A phenylalanine in a loop of the target, the DUF2262 domain-containing protein from Apibacter adventoris, touches leucine, lysine and tyrosine side chains from the third helix of a 72-residue minibinder. A target helix and a partly acidic loop make up much of the remaining site. All structures and outcomes here are computed rather than measured, and they may be mistaken.

Target sequence: MNHMEFINNFQIKNNQLIGVMTIPNLYDSVEFSFNIEKKAADISDFKELINKSKDFIIQLDKNKISKITTFVSEEITDAAYEGIDYEYSKQDIYKLKNDLKIKRINFYNEDMIIFFESNKIFTEMKISCQMDYEFNIEDITVG

Starting binder: MLLTAEELIEVINEYVEDYYRRHGYLSASEIYREIVRRYPELADVLGLKTLYILNRAVRPYRRRVERARGGR

Predicted starting complex, target first:
């Protein structure tokens, strides 16, 4: 089935399985990596991580993506307005949220890093969101 | 568009340092207004990016002021 395409379009480098996938309900392709702690001999060494990540990807519907992008947008906007003598509006949040596109997901054993692009607002910068497999966000950075 | 992210960071750092030198304190709000007065293109769509980088730039000075005043 097409949700297995990244298995057919992958390469293994050291401890990483790298490729491109299509996430259901996203129209753009997403880069991915699966990262394990031991040297990989072949794709079977990634089997457990791939299965865990597939369960996550299946759950990543439009509502989940909206909750994640809303939270990321809120946290970045809060940080931008720290110490500013006026408040931001909901429109500031919506403008960033609507500009966030998932570019890449790096999967690790206990968590992942989702990389967003913001091509109109945070031009030439990357927004990283560290998340566990239960959809808890642990860290957000802009760099 | 003419400024890379690195160049924007440098411009913002210069405004922060100059403001601090002139005033002995920092106001992110006033610094932002100075920046966008000189660079109007850093308002509106790019305003959030500019504010984010500005706040990151002023954070080291906030720690210095807090220590000098016996802050937490």
């Amino acid at each position: 089935m097409n949700h297995m395409e990244f298995i057919n379009n992958f390469q293994i480098k050291n401890n990483q399985l790298i490729g491109v996938m299509t996430i259901p309900n996203l129209y753009d392709s997403v880069e991915f990596s699966f990262n394990i702690e031991k040297k990989a001999a072949d794709i079977s060494d990634f089997k457990e991580l791939i299965n865990k990540s597939k369960d996550f990807i299946i759950q990543l519907d439009k509502n989940k993506i909206s909750k994640i992008t809303t939270f990321v947008s809120e946290e970045i906007t809060d940080a931008a307005y720290e110490g500013i003598d006026y408040e931001y509006s909901k429109q500031d949040i919506y403008k960033l949220k609507n500009d966030l596109k998932i570019k890449r997901i790096n999967f690790y054993n206990e968590d992942m890093i989702i990389f967003f692009e913001s091509n109109k607002i945070f031009t030439e910068m990357k927004i990283s969101c560290q998340m566990d497999y239960e959809f808890n966000i642990e860290d957000i950075t802009v760099g | 568009m003419l400024l890379t992210a690195e160049e924007l960071i440098e411009v913002i750092n210069e405004y922060v340092e100059d403001y601090y030198r002139r005033h002995g304190y920092l106001s992110a709000s006033e610094i932002y207004r100075e920046i966008v007065r000189r660079y109007p293109e850093l308002a509106d769509v790019l305003g959030l990016k500019t504010l984010y980088i500005l706040n990151r730039a002023v954070r080291p000075y906030r720690r210095r002021v807090e220590r000098a005043r016996g802050g937490r």

Edits are always to the binder, and residues numbered above 72 belong to the target.

Trial 1 is L48F/R62K, both in helix 3. L48 nestles among target T77, Y81, L96, I121 and F122, while R62 forms a salt bridge with E82 and hydrogen-bonds to its backbone. Should these edits be made, recognition of the target is predicted to deteriorate sharply. No reliable pose emerges. An aromatic ring may crowd the leucine's niche, though the lysine could also contribute.

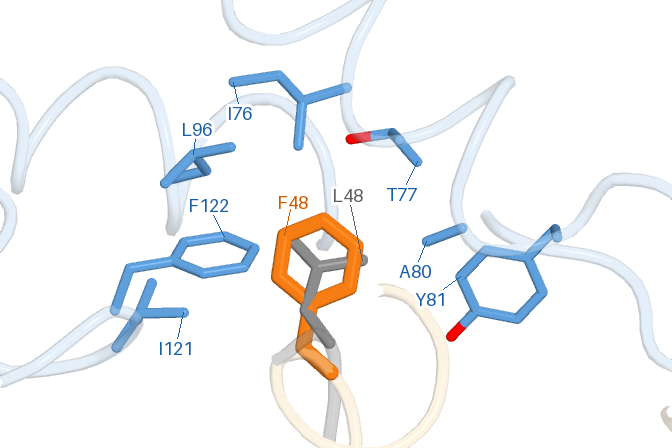
L48F, with the old side chain gray, the new one orange, and target residues including T77, Y81 and F122 blue. In every panel, a dashed line is a polar contact in that particular model; a bond that most other predictions lack is treated as absent in the text.

Trial 2, R56V/R62S, replaces the helix 3 arginines that reach the backbone of target V142 and the acidic E82. Relative to the best design so far, still the start, it is predicted to bind far worse. Its placement is uncertain, but both new side chains are probably too short to make those polar links.

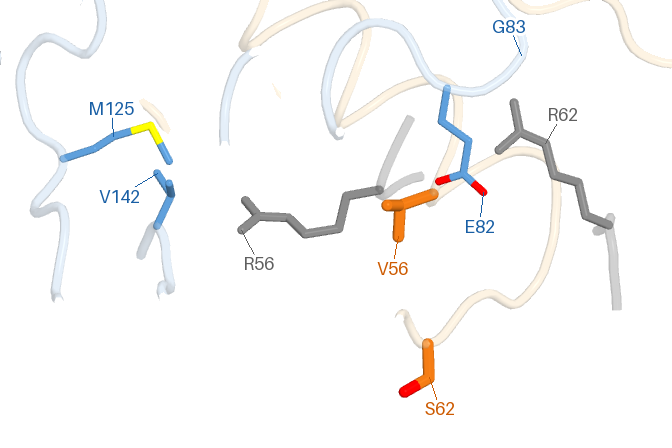
R56V/R62S overlaid on the earlier pose, with target E82 and V142.

Trial 3 is T4S/L48F. Loop residue T4 only grazes target E124, whereas L48 sits against Y81, L96 and their neighbors. If the pair is introduced, the computed verdict for binding is severe impairment. The binder has no dependable placement. The edit shared with trial 1 casts suspicion on phenylalanine, without isolating it.

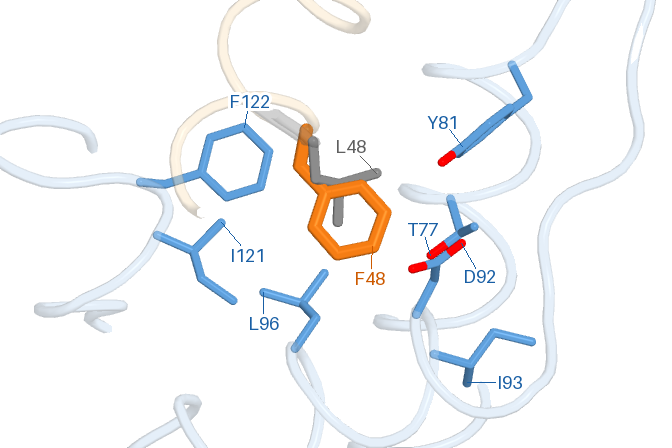
L48F with target Y81, L96, I121 and F122.

Trial 4 is R33H/N55P. R33 in helix 2 pairs with target D85, and N55 in helix 3 hydrogen-bonds to the backbone of A80 and E82. Following these edits, the binder is expected to bind much less tightly. The pose is unresolved. Proline may distort the helix, and a short, mostly neutral histidine is a poor salt-bridge partner.

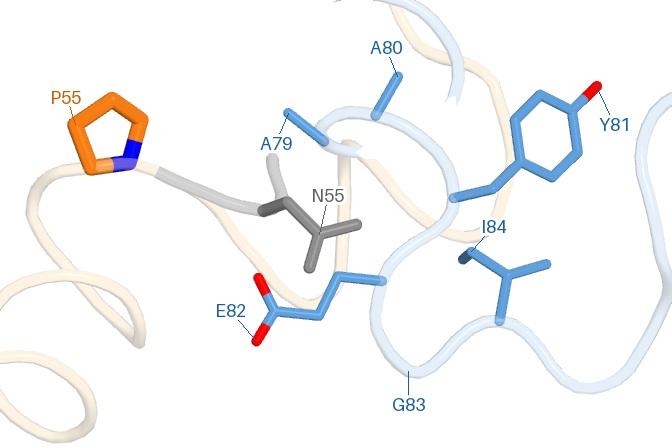
N55P overlaid on the earlier pose, with target A80 and E82.

Trial 5 is K49A/I53L, in helix 3. K49 lies along target I121, F122 and M125 and hydrogen-bonds to T123, while I53 touches M125. The variant's predicted affinity decreases greatly. A49 retains only F122, L53 still meets M125, and L48 loses Y81. Thinner packing and the missing hydrogen bonds may both matter in this combination.

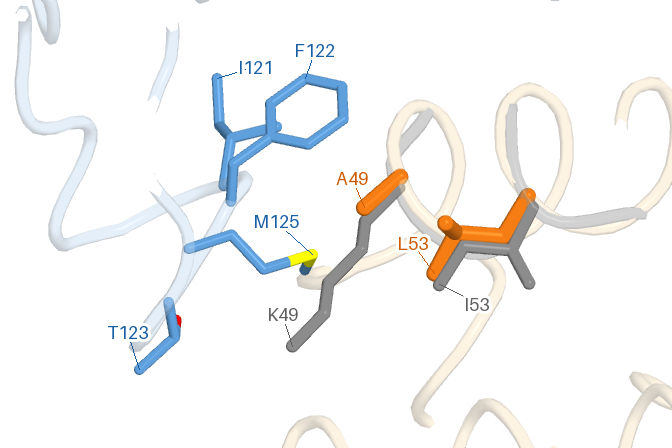
K49A/I53L with target I121, F122, T123 and M125.

Trial 6, L2A/K49M, changes a loop leucine with no lasting target contact and the lysine bonded to T123. Should it be made, modelled recognition deteriorates markedly. Methionine preserves the lysine's packing but not its hydrogen bonds, and I53 parts from M125. Those losses, with nothing gained in return, could explain the drop, as could an effect of L2A on the fold.

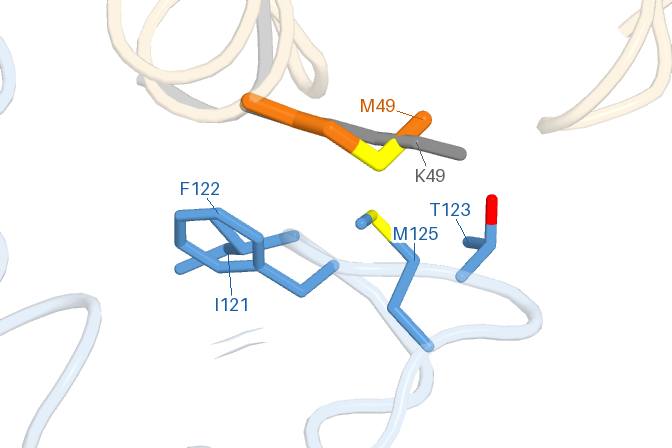
K49M with target I121, F122, T123 and M125.

Trial 7 is L46M/Y52L. Loop residue L46 skims target K120, I121 and T123, while Y52 in helix 3 covers I76, A79, A80, F122 and V142. Relative to the best design so far, the variant is expected to bind far worse. M46 remains peripheral, L52 misses I76, and L48 loses I121. Leucine probably fills this broad hydrophobic patch less well than a flat ring.

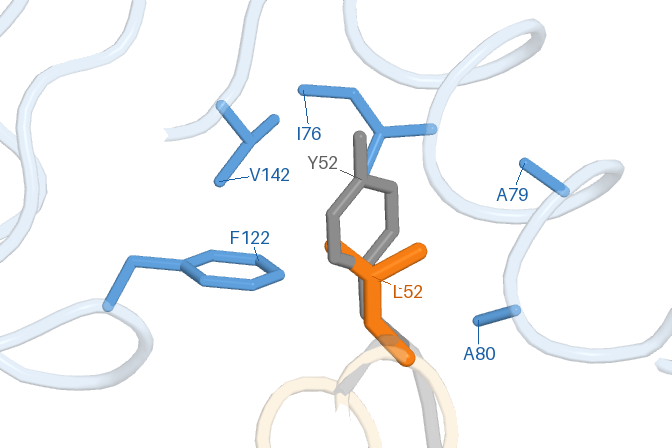
Y52L with target I76, A79, A80, F122 and V142.

Trial 8 is A5P/T50V. A5 in helix 1 hydrogen-bonds through its backbone to target E124, and T50 in helix 3 has no stable target partner. With these edits introduced, the predicted verdict is heavy impairment. P5 rests against E124 and M125 without that bond, V50 stays out of contact, and binder R59 gains a salt bridge to E82. Proline's lack of an amide hydrogen is a plausible cause.

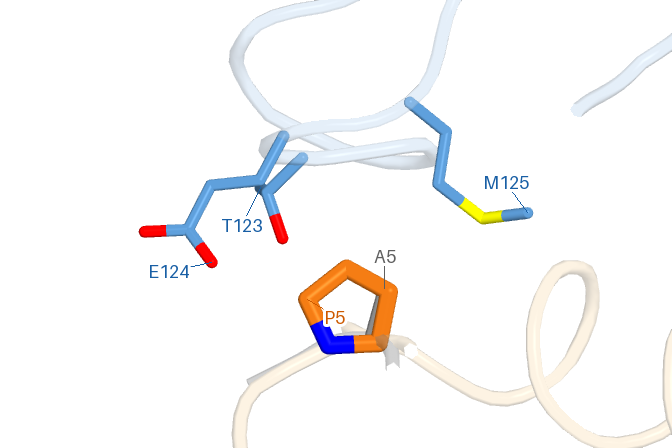
A5P with target T123, E124 and M125.

Trial 9, K49T/R56H, alters the side chains that hydrogen-bond to target T123 and the V142 backbone. Following the change, the binder is predicted to hold the target much less tightly. No trustworthy pose is available, so lost reach and positive charge are only possible explanations.

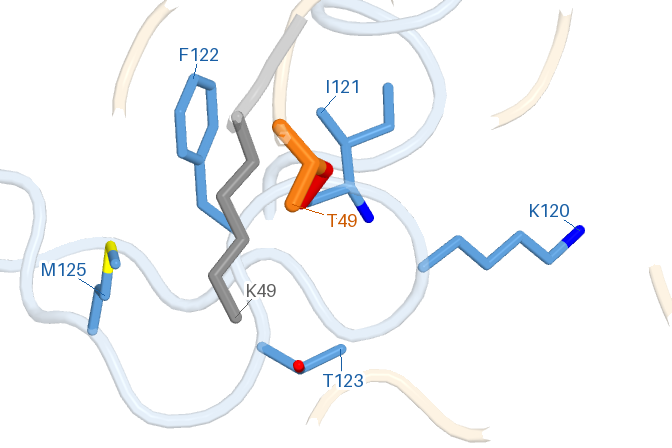
K49T with target I121, F122 and T123.

Trial 10 is L51R/Y52R. In helix 3, L51 leans on target A80, Y81 and I84, next to the patch under Y52. The variant's computed affinity falls steeply. Its contacts cannot be assigned, but burying charged groups against this largely nonpolar surface is likely to be costly.

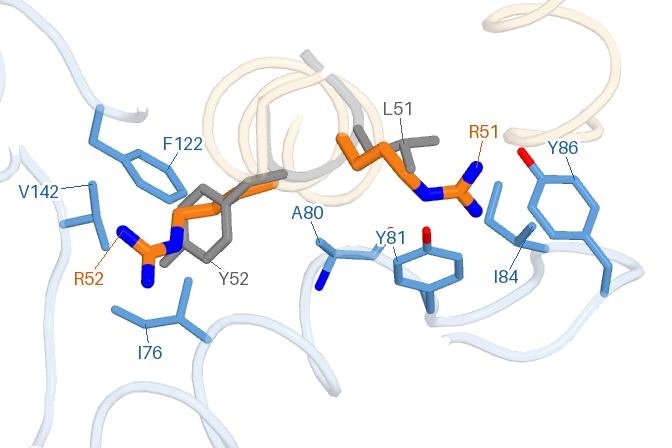
L51R/Y52R overlaid on the earlier pose, with target A80, Y81, I84 and F122.

Trial 11, L48F/R56Y, changes the leucine beside target Y81 and the arginine bonded to V142. Should both be replaced, recognition is expected to deteriorate badly. Again a design with F48 finds no settled pose, consistent with crowding, although losing the arginine may add to it.

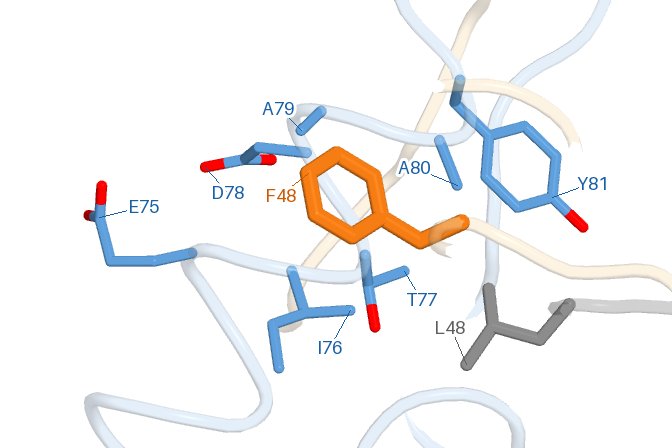
L48F overlaid on the earlier pose, with target T77, A80 and Y81.

Trial 12 is I53A/R56I, at helix 3 positions that meet target M125 and V142. Against the best design so far, modelled binding is far worse. The bound arrangement is unclear. Alanine offers less packing surface and isoleucine's side chain cannot donate a hydrogen bond, so this edge may come loose.

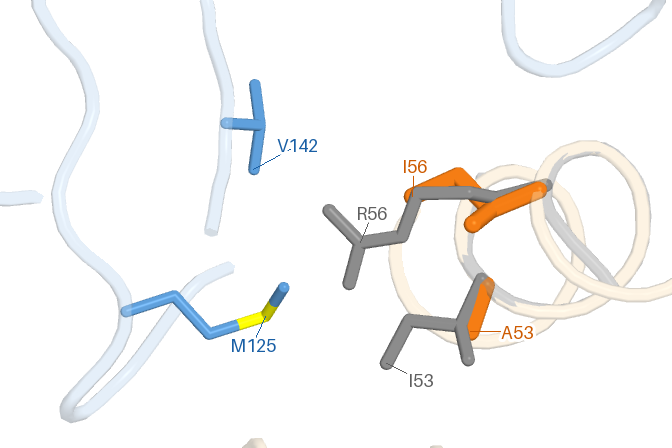
I53A/R56I with target M125 and V142.

Trial 13, L48F/K49A, edits neighbors that both touch target I121 and F122. If it is introduced, the expected verdict is a large impairment. No credible pose results, as with the earlier F48 variants, so little can be concluded about the alanine.

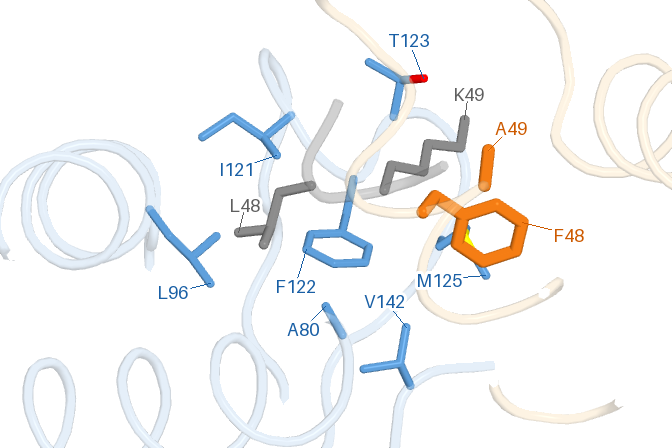
L48F/K49A overlaid on the earlier pose, with target L96, I121, F122 and T123.

Trial 14 is Y32H/Y52I. Y32 in helix 2 brushes target Y86, while Y52 spans the patch around A80 and F122. After these edits, the binder is predicted to attach far less tightly. Its position is undetermined, but the result echoes trial 7 and suggests that a branched aliphatic group substitutes poorly for Y52.

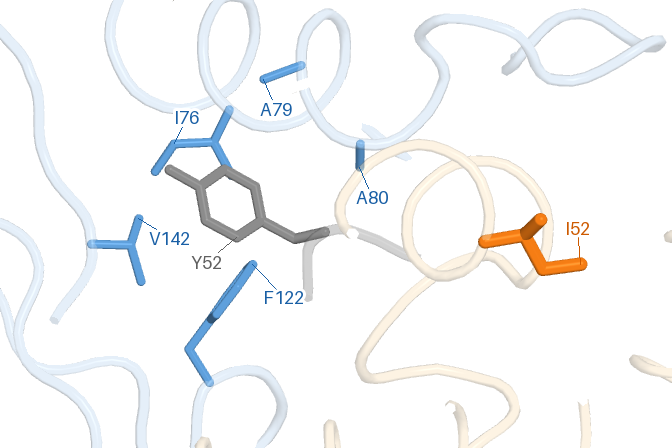
Y52I overlaid on the earlier pose, with target I76, A80 and F122.

Trial 15, L51H/R56Q, replaces the leucine on target A80, Y81 and I84 and the arginine at V142. Predicted affinity decreases, plainly though less than in the preceding trials. H51 keeps A80 and Y81 but loses I84, and Q56 makes no lasting contact. N55 gains packing against A80, while binder S29 loosens its hold on D85 and R33 loses its salt bridge. Weaker support for the target loop carrying I84 and D85 may be part of the cost.

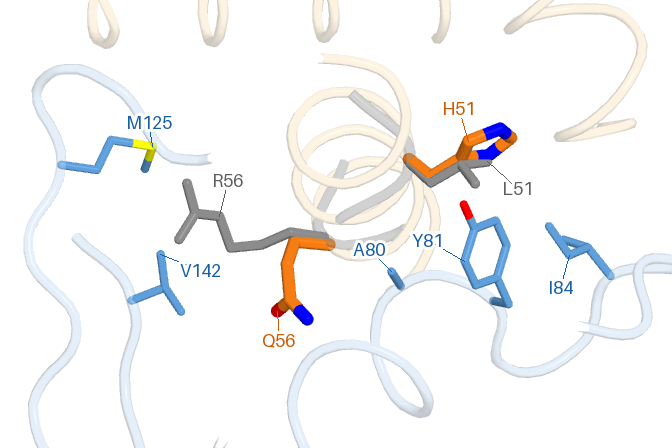
L51H/R56Q with target A80, Y81, I84 and V142.

Trial 16, L51M/R62Q, changes the same leucine and the arginine paired with target E82. Should it be made, computed recognition deteriorates greatly. M51 keeps the leucine's partners, Q62 disengages, and R59 takes up a salt bridge to E82. S29 and R33 suffer the same losses at D85 as in trial 15, hinting that the shape of residue 51 affects how helix 2 meets that loop.

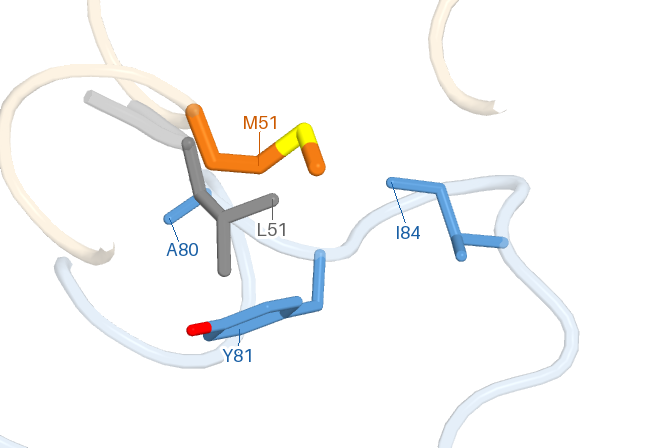
L51M with target A80, Y81 and I84.

Trial 17 is T4S/G47K. T4 lightly touches target E124, and G47, at the start of helix 3, has no regular target contact. Relative to the best design so far, the variant is predicted to bind better, and both edits are carried forward. S4 stays marginal, while K47 lies against Y86 and hydrogen-bonds to it. L48 gains A80, and R62 loses its salt bridge to E82. Lysine's long stem and amino tip suit a tyrosine's ring and hydroxyl, making this the likelier source of the gain, though neither edit is tested alone.

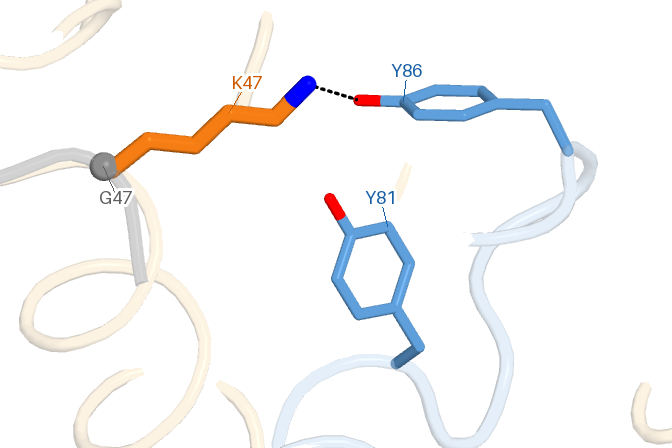
G47K with target Y81 and Y86.

Trial 18 adds L46R/K49A to that design. L46 sits at the fringe of target K120, I121 and T123, while K49 touches F122 and M125 and hydrogen-bonds to T123. Following these edits, the binder is expected to bind more tightly, and both are kept. R46 remains at the fringe, and A49 meets I121 and F122 without the hydrogen bonds. A5 gains packing against E124 and M125, and V45 against K120, while L48 loses F122. The smaller side chain may let the binder settle closer to this loop. Yet K49A also appears in trials 5 and 13, so any benefit seems to depend on the surrounding sequence, and R46 may contribute in ways the contacts do not show.

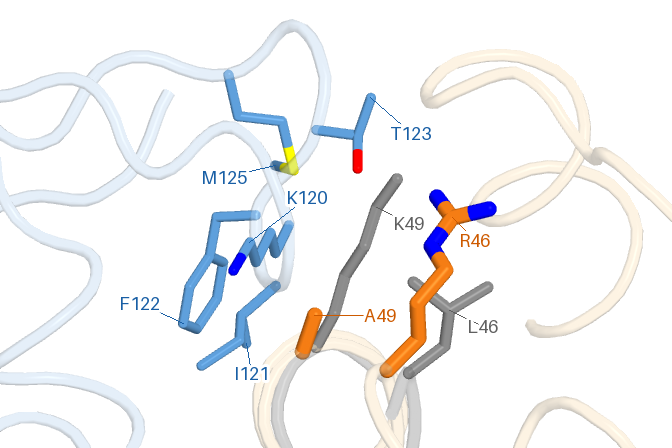
L46R/K49A with target K120, I121, F122, T123 and M125.

Trial 19 is R46M/Y52M, at the peripheral loop arginine and the tyrosine over target I76, A79, A80, F122 and V142. The variant's modelled affinity drops far below that of the best design so far. M46 stays marginal, and M52 keeps all the tyrosine's partners. K47 gains a hydrogen bond to Y81, L48 trades A80 for D92 and F122, and A5 loses its bond and packing with E124. Flexible methionine may seat the binder differently from a rigid ring, though its own contacts do not explain the loss.

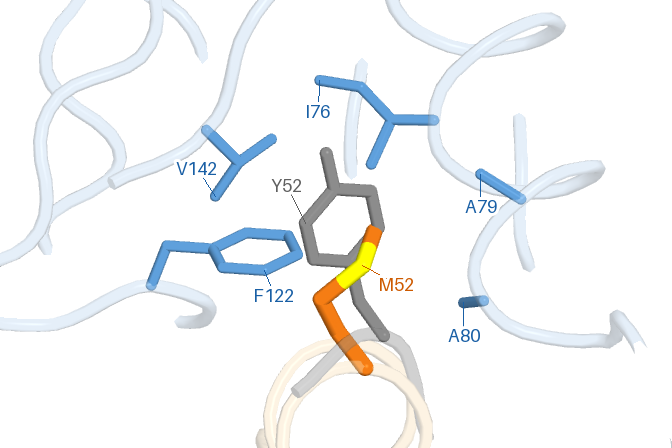
Y52M with target I76, A79, A80, F122 and V142.

The best design overall comes from trial 18. It carries T4S/L46R/G47K/K49A and is predicted to bind better than the start.

Final binder: MLLSAEELIEVINEYVEDYYRRHGYLSASEIYREIVRRYPELADVRKLATLYILNRAVRPYRRRVERARGGR

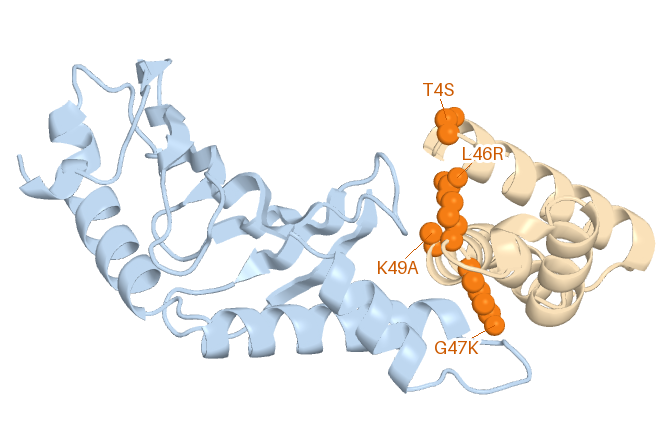
The final complex, with the target pale blue, the binder pale orange and the side chains that differ from the start as orange spheres.

For this target, the predictions favor a hydrophobic face on helix 3: leucine at 48 against target T77, Y81 and L96, leucine at 51 against A80, Y81 and I84, tyrosine at 52 across I76 and F122, and isoleucine at 53 beside M125. Around it they favor hydrogen-bond donors, with N55 and R56 reaching the target backbone, S29 and R33 holding D85, and the A5 backbone free to bond to E124. Lysine at 47 extends the interface to Y86, and a small alanine suits position 49 in the company of S4, R46 and K47. The salt bridge from R62 appears dispensable.

The predictions disfavor phenylalanine at 48, histidine, methionine or arginine at 51, aliphatic or charged replacements for Y52, proline at 5 or 55, and giving up R56. Because every trial pairs its edits, each of these preferences is an inference from combinations.